The starting design was a 115-residue nanobody (VHH) aimed at an acyltransferase from Cyanobacteriota, and it had no well-defined position on that target. All structures and binding effects described here are computed predictions, not measurements, and they may be mistaken.

Target sequence, possibly a single domain of the enzyme: MQTAQDKKLRYQICCEKLPLAVYREVAAHLRQVEGVETGLIPQQSQHFDYTQSQVGGLWVEYSEQVNPGARQQVDRILAYYSDRFGPWEPS

Starting nanobody: EVQLVESGGGLVQTGDSLRLSCAASGSNDEIVLMAWFRQAPGKQRELVARVLLFSQKIYADFAKVRFTISRDTAKQTVYLQMSSLRPEDTAVYYCAVYQNRSSYWGQGTQVTVSS

Computed backbone of the complex, before any changes:
Amino acid sequence: MQTAQDKKLRYQICCEKLPLAVYREVAAHLRQVEGVETGLIPQQSQHFDYTQSQVGGLWVEYSEQVNPGARQQVDRILAYYSDRFGPWEPS
Amino acid sequence: EVQLVESGGGLVQTGDSLRLSCAASGSNDEIVLMAWFRQAPGKQRELVARVLLFSQKIYADFAKVRFTISRDTAKQTVYLQMSSLRPEDTAVYYCAVYQNRSSYWGQGTQVTVSS
Repeated sequence: MQTAQDKKLRYQICCEKLPLAVYREVAAHLRQVEGVETGLIPQQSQHFDYTQSQVGGLWVEYSEQVNPGARQQVDRILAYYSDRFGPWEPS
Repeated sequence: EVQLVESGGGLVQTGDSLRLSCAASGSNDEIVLMAWFRQAPGKQRELVARVLLFSQKIYADFAKVRFTISRDTAKQTVYLQMSSLRPEDTAVYYCAVYQNRSSYWGQGTQVTVSS
């Protein structure tokens, strides 16, 4: 019975090899998805994997009225860049 | 707060298969990453496999051929299908999730592979 949520879904991710200019490109693409907000993050602390976040990251937030496919569209955008630049990590 | 319940471990023979399960509760779709780690006696805990959101899966070299991670978002559950098990796979297997800049760990499930 879990449906689209009234509360916001948000997360933070980084890619070790991703240049700042490409982070800006990713953010621009993500912002075009209806109901999605995003921004860049200054350098982040490490998580349980490994500690080497090179440069910033980005946060992603879905609005309460998010389009049902917005999460999937964001995932496709992120996958395009991970195929080229390496894996996304939680930050 | 996320709570994790692991299952599927046990004693098996070399060459057997096992499927580990880890159900997450206490939260919804904000779980960014689900992962399996293992720790053998006297060794450091090491990544086995992880999945970020729905599309990105990463495997340790030893797991790439023989193990498969998958995620069921409707059940908030991550699985580790292990095949062609070997004695060196003997370890406690831990489920881990990342949410809200925090990591949460299960209690671990023992996998023992005999000759």

Residues are numbered sequentially along each chain, not by an antibody scheme. In each round a script edited the baseline, the best design up to that point, and the variant was compared with it.

## Round 1: positions 32 and 56

With phenylalanine in place of Val32 in CDR1 and tyrosine in place of Gln56 in CDR2, the nanobody was predicted to bind more weakly. Both edits added aromatic surface, which can help when the target has room to bury it. Neither design had a reliable placement, however, so no contacts explained the result. The starting design remained the baseline.

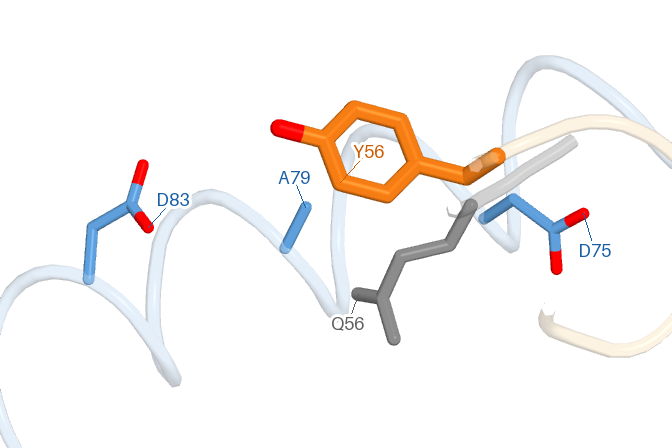
Tyrosine in place of Gln56 near target Asp75, Ala79 and Asp83, with the designs overlaid, the old side chain gray, the new one orange and target residues blue. The close-ups each come from a single predicted structure, whose polar contacts are dashed; some don't hold up in repeat predictions, and the text doesn't count them.

## Round 2: positions 33 and 103

Glycine in place of both Leu33 in CDR1 and Ser103 in CDR3 gave weaker predicted binding. The nanobody's position stayed uncertain. Glycine removes a side chain and loosens the backbone, which may have done nothing to help it settle. Both edits were dropped.

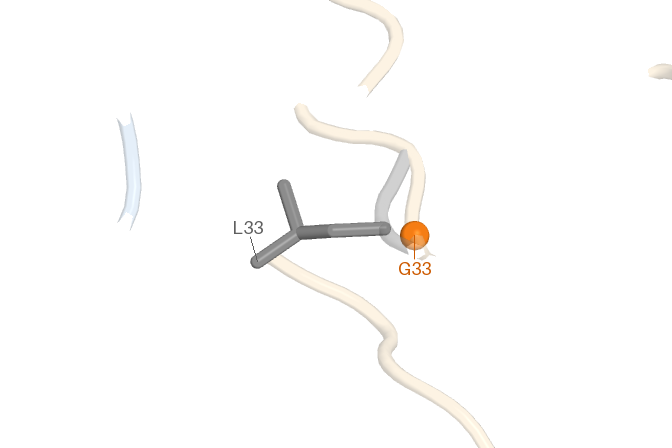
Glycine in place of Leu33, with the designs overlaid and no target residue close enough to draw.

## Round 3: positions 32, 50, 52 and 101

This round put glutamate in place of Val32, aspartate in place of Arg50, tyrosine in place of Leu52 and phenylalanine in place of Arg101, and the variant was predicted to bind more weakly. The edits spanned all three CDRs and made the nanobody considerably more negative. Without a dependable model of the complex, none could be singled out, and none was kept.

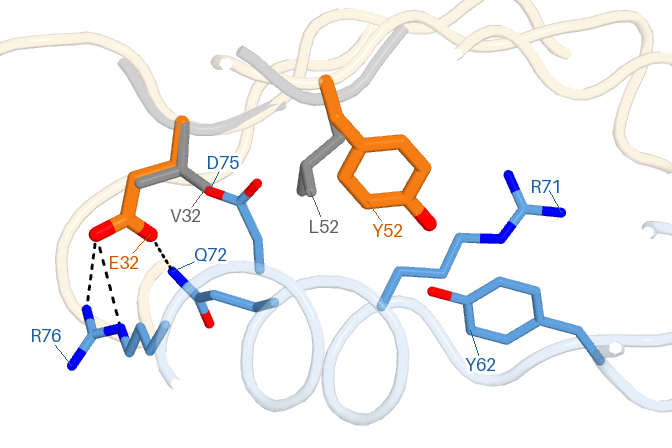
Tyrosine in place of Leu52 and glutamate in place of Val32, overlaid near target Tyr62, Arg71 and Asp75.

## Round 4: positions 98 and 101

Glutamate in place of Tyr98 and isoleucine in place of Arg101 weakened predicted binding. The pair shifted CDR3 toward negative charge, but the interface was again too uncertain to supply a reason. The baseline stood.

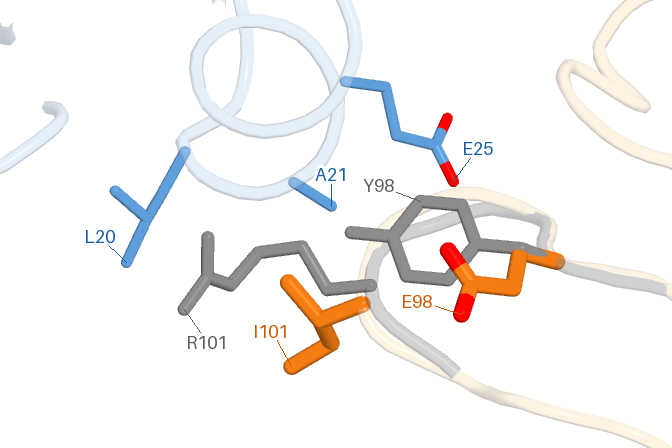
Isoleucine in place of Arg101 and glutamate in place of Tyr98, overlaid near target Leu20, Ala21 and Glu25.

## Round 5: position 54

With glutamine in place of Phe54 in CDR2, the nanobody was predicted to bind more tightly. It now took up a definite position, with Gln54 resting against Asp75 on a target helix. A flexible amide plausibly suited that charged neighbor better than a purely hydrophobic ring did.

The nanobody's Arg50, Leu52 and Tyr98 met the target loop running from Trp88 to Pro90, while its Val32 and Leu53 lay against Tyr11 on a target strand. This variant became the baseline.

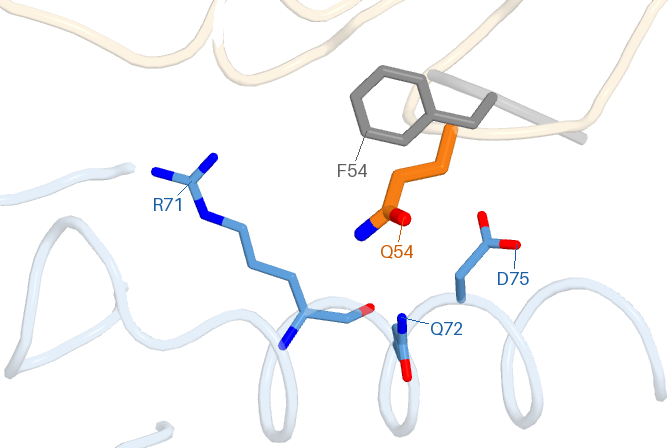
Glutamine in place of Phe54, beside target Arg71, Gln72 and Asp75.

## Round 6: positions 50 and 98

Histidine in place of Arg50 and arginine in place of Tyr98 made predicted binding far weaker. Arg50 had formed a salt bridge with target Glu89 and a hydrogen bond to the backbone of Trp88, and Tyr98 had leaned on target Pro90. The variant lost its defined placement. Histidine is shorter than arginine and mostly uncharged, so it probably could not take over that role, although the edits were not separated. Both were discarded.

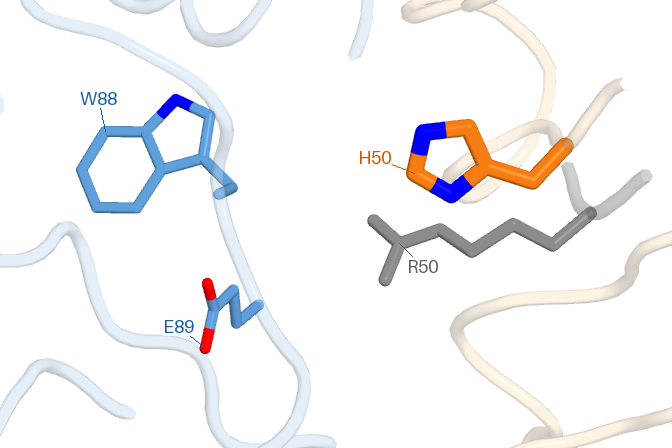
Histidine in place of Arg50, near target Trp88 and Glu89.

## Round 7: positions 26, 29, 33 and 53

A variant with threonine in place of Gly26, leucine in place of Asp29, and isoleucine in place of both Leu33 and Leu53 was predicted to bind much more weakly. Gly26 had made no lasting contact, and Asp29 had only grazed target Lys8 and Leu9. Leu33 and Leu53, though, had sat against target Pro90 and Tyr11, respectively. Isoleucine branches closer to the backbone than leucine and may have spoiled those fits, but the variant could not be placed reliably enough to tell. The baseline was unchanged.

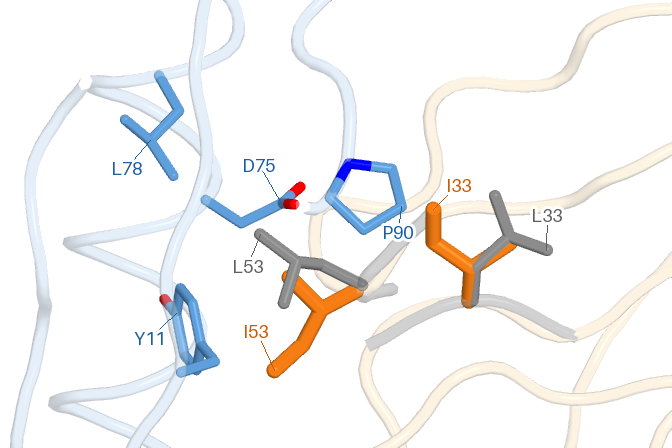
Isoleucine in place of Leu53 and Leu33, overlaid near target Tyr11, Leu78 and Pro90.

## Round 8: positions 52 and 53

Predicted binding was also far weaker with asparagine in place of Leu52 and glutamate in place of Leu53. These CDR2 leucines had covered target Trp88, Glu89 and Tyr11, and without them no clear binding position emerged. Polar groups pay a price for shedding water against aromatic surfaces, a likely reason for the loss. The leucines stayed.

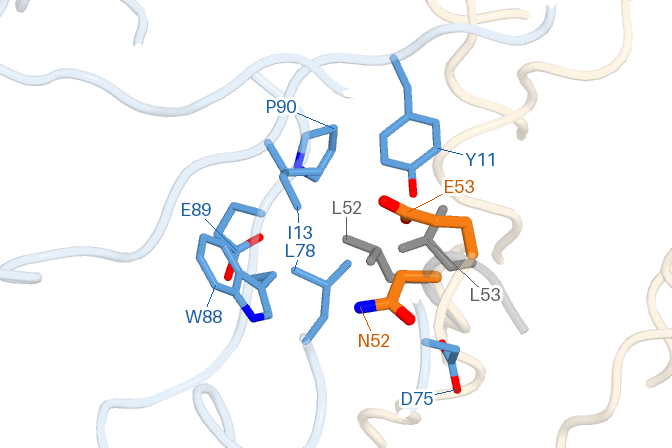
Asparagine in place of Leu52 and glutamate in place of Leu53, overlaid near target Tyr11, Trp88 and Glu89.

## Round 9: positions 32 and 54

Leucine in place of Val32 and tyrosine in place of Gln54 produced a nanobody predicted to bind more tightly. The longer Leu32 kept valine's contacts with target Tyr11 and Pro90 and also reached Ile13. Tyr54 still lay against target Asp75, so an aromatic ring could be accommodated there, and its backbone now hydrogen-bonded to that residue.

The backbone of the nanobody's Ser55 bonded to Asp75 as well, and its Gln56 gained contact with target Pro87 and a hydrogen bond to the Trp88 backbone. Either edit could have driven the improvement, and both entered the baseline.

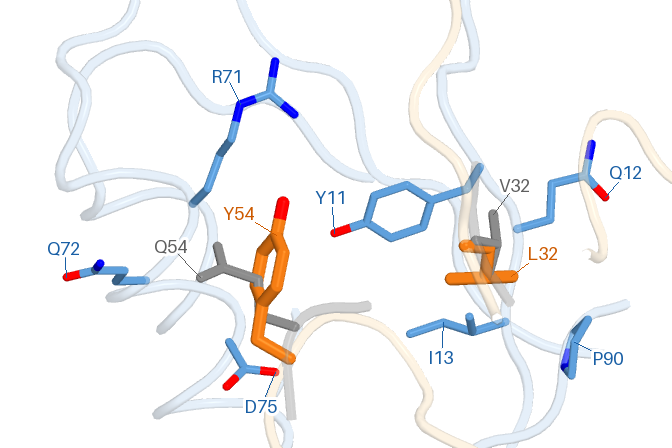
Leucine in place of Val32 and tyrosine in place of Gln54, with target Tyr11, Ile13, Asp75 and Pro90.

## Round 10: positions 30 and 56

With serine in place of Glu30 and arginine in place of Gln56, binding was predicted to be much weaker. Glu30 in CDR1 had touched target Tyr11 and formed a salt bridge with Arg71, which small, neutral serine cannot do. Gln56 had nestled against target Pro87 and Trp88, where a long, charged arginine may have fitted poorly. The variant's placement became uncertain, and neither edit was kept.

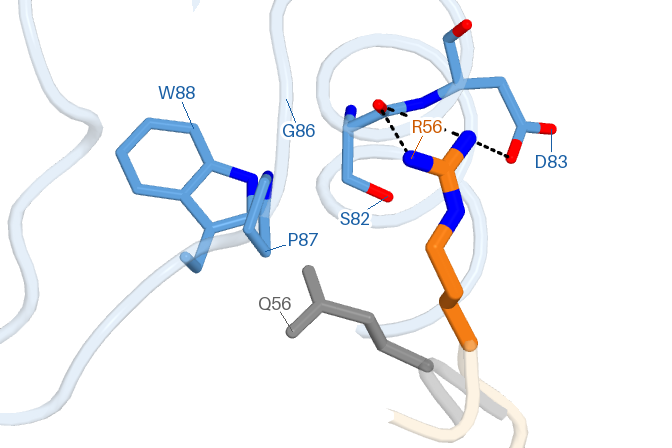
Arginine in place of Gln56, near target Asp83, Pro87 and Trp88.

## Round 11: positions 54, 56, 98 and 101

The next variant had glutamine in place of Tyr54, isoleucine in place of Gln56, arginine in place of Tyr98 and phenylalanine in place of Arg101. It was predicted to bind more tightly.

The nanobody shifted on the target. Position 56 left the Pro87–Trp88 loop for the helix, where isoleucine met Asp75 and the nonpolar Leu78 and Ala79. Gln54 kept the backbone bond to Asp75 and lay against target Arg71. Arg98 traded tyrosine's contact with Pro90 for a salt bridge to Glu89, and Phe101 rested on target Ser91 instead of bonding to Gln12. The nanobody's Leu52 moved from Glu89 to Pro90, its Glu30 left Tyr11, and its Leu32 left Ile13.

All four edits were carried forward, with the credit undivided. That Arg98 was tolerated here pointed, tentatively, to His50 as the trouble in round 6.

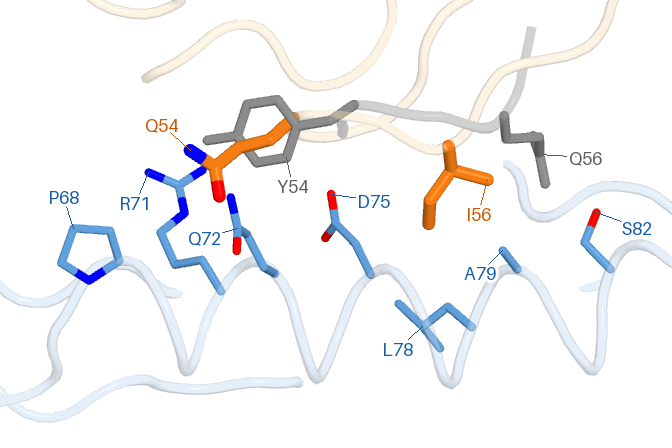
Isoleucine in place of Gln56 and glutamine in place of Tyr54, beside target Arg71, Asp75, Leu78 and Ala79.

## Round 12: position 33

Tryptophan in place of Leu33 was predicted to weaken binding greatly. Leucine had fitted against target Pro90, whereas the tryptophan variant found no settled position. Its large, rigid ring probably needed more room than this spot offered. Leu33 was retained.

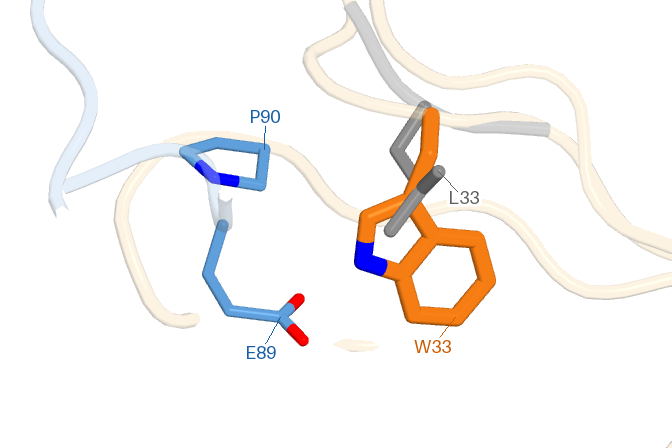
Tryptophan in place of Leu33, overlaid near target Glu89 and Pro90.

## Round 13: positions 50 and 56

Glutamate in place of Arg50 and leucine in place of Ile56 led to far weaker predicted binding. The complex was no longer well defined. Glutamate could reproduce neither arginine's bond to the target Trp88 backbone nor its salt bridge with Glu89, which it would be expected to repel. That seemed the likelier cause, though leucine may also have fitted the helix less well than isoleucine. The baseline held.

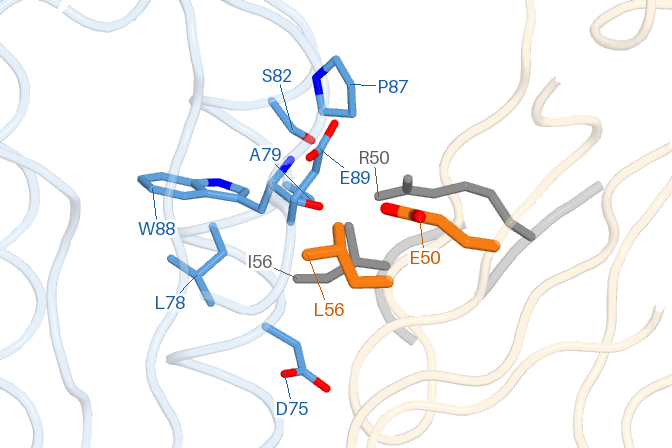
Leucine in place of Ile56 and glutamate in place of Arg50, near target Leu78, Ala79, Trp88 and Glu89.

## Round 14: positions 56 and 101

With valine in place of Ile56 and tyrosine in place of Phe101, predicted binding was about the same. The shorter valine still touched target Asp75 and Ala79 but no longer reached Leu78. Tyrosine kept the contact with target Ser91 and added a hydrogen bond to its backbone. The effects may have cancelled, or both may have been small. Neither edit was adopted.

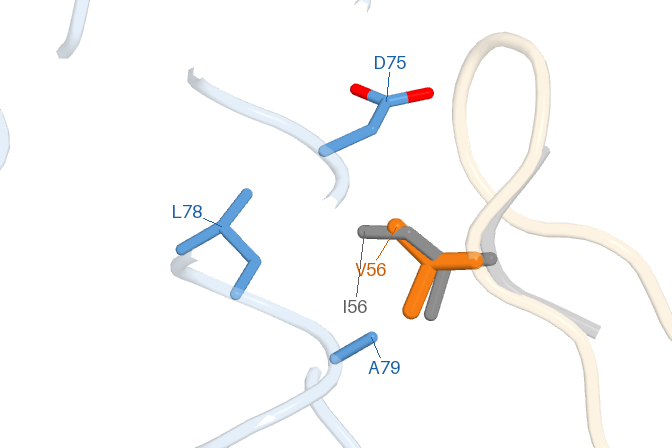
Valine in place of Ile56, beside target Asp75, Leu78 and Ala79.

## Round 15: positions 28 and 100

Aspartate in place of Asn28 and glutamine in place of Asn100 yielded tighter predicted binding. Position 28 in CDR1 had no persistent target contact before or after. Asn100 in CDR3 had none either, but glutamine, one carbon longer, lay against target Tyr11 and Gln12 and hydrogen-bonded to the Gln12 backbone.

The nanobody's Arg98 gained contact with target Pro90 and a bond to its backbone, while Leu33 lost touch with Pro90 and Phe101 with Ser91. The extra reach at position 100 was a plausible explanation, though it was not tested alone. Both edits joined the baseline.

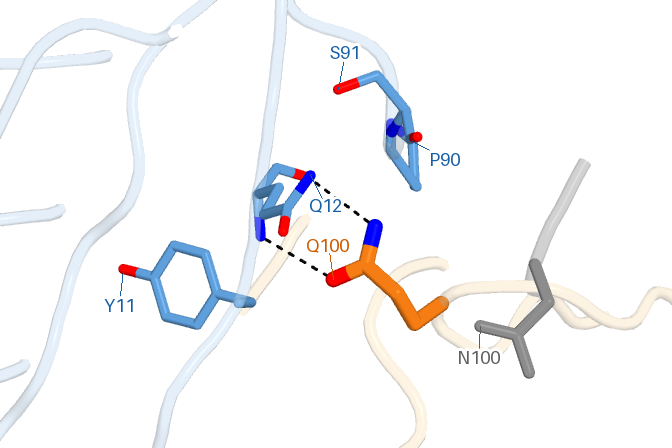
Glutamine in place of Asn100, with target Tyr11, Gln12, Pro90 and Ser91.

## Round 16: positions 58 and 99

Asparagine in place of Ile58 and leucine in place of Gln99 left predicted binding essentially unchanged. Asn58 preserved isoleucine's contact with target Pro87 and added a hydrogen bond to Ser82, perhaps worth little more than the bonds to water it replaced. Position 99 only brushed target Pro90 with either side chain. The baseline stayed as it was.

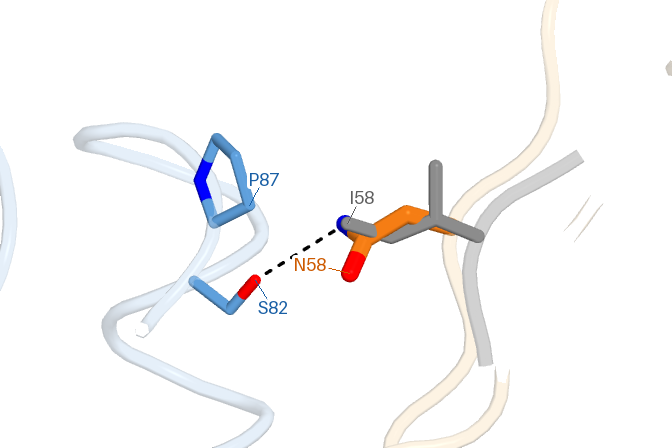
Asparagine in place of Ile58, beside target Ser82 and Pro87.

## Round 17: positions 54 and 100

The variant with lysine in place of Gln54 and leucine in place of Gln100 was predicted to bind far more weakly, and its position became uncertain. Gln54 had sat against both Asp75 and Arg71 of the target, so lysine may have met repulsion as well as attraction. Leucine lacks the amide with which Gln100 could bond to the target Gln12 backbone. Either edit might have been responsible, and both were dropped.

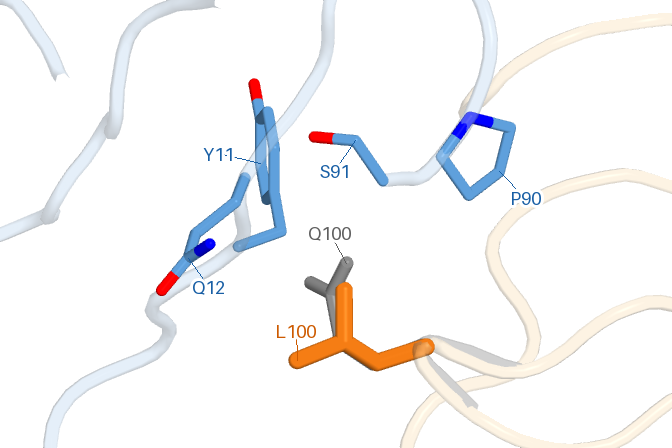
Leucine in place of Gln100, overlaid near target Tyr11, Gln12 and Pro90.

## The resulting design

The best design was the baseline from round 15, which had a well-defined modelled interface and was predicted to bind far more tightly than the start. It differed from the start at Asp28, Leu32, Gln54, Ile56, Arg98, Gln100 and Phe101.

Final nanobody: EVQLVESGGGLVQTGDSLRLSCAASGSDDEILLMAWFRQAPGKQRELVARVLLQSIKIYADFAKVRFTISRDTAKQTVYLQMSSLRPEDTAVYYCAVRQQFSSYWGQGTQVTVSS

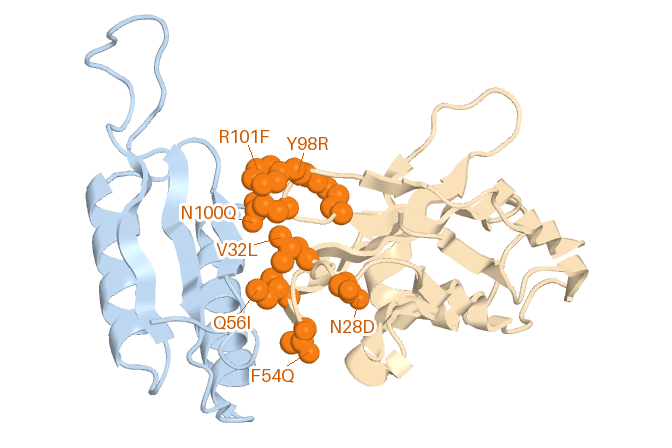
The final complex, with the target pale blue, the nanobody pale orange and the side chains that differ from the start as orange spheres.

## What the predictions favored

The predictions favored a binder spanning the target's Tyr11–Gln12 strand, its helix from Arg71 to Ala79, and its Pro87–Pro90 loop. Most edits came in groups, so the preferences at single positions are largely inferred.

Leucines at nanobody positions 32, 52 and 53 covered the rings of target Tyr11, Trp88 and Pro90. Position 56 suited a branched, nonpolar residue against the helix, either isoleucine or valine. Around these contacts, complementary charges were favored: Arg50 for target Glu89 and Glu30 for target Arg71.

Position 54 did well with glutamine and accepted tyrosine, while its backbone and Ser55 held target Asp75. In CDR3, Arg98 and Gln100 offered long side chains able to donate hydrogen bonds to the target backbone at Pro90 and Gln12. Positions 58, 99 and 101 appeared more forgiving.

The predictions argued against tryptophan at 33 and the original phenylalanine at 54, each compared through a single edit. Less directly, they argued against giving up Arg50 or Glu30, making 52 and 53 polar, putting arginine at 56, and combining lysine at 54 with leucine at 100.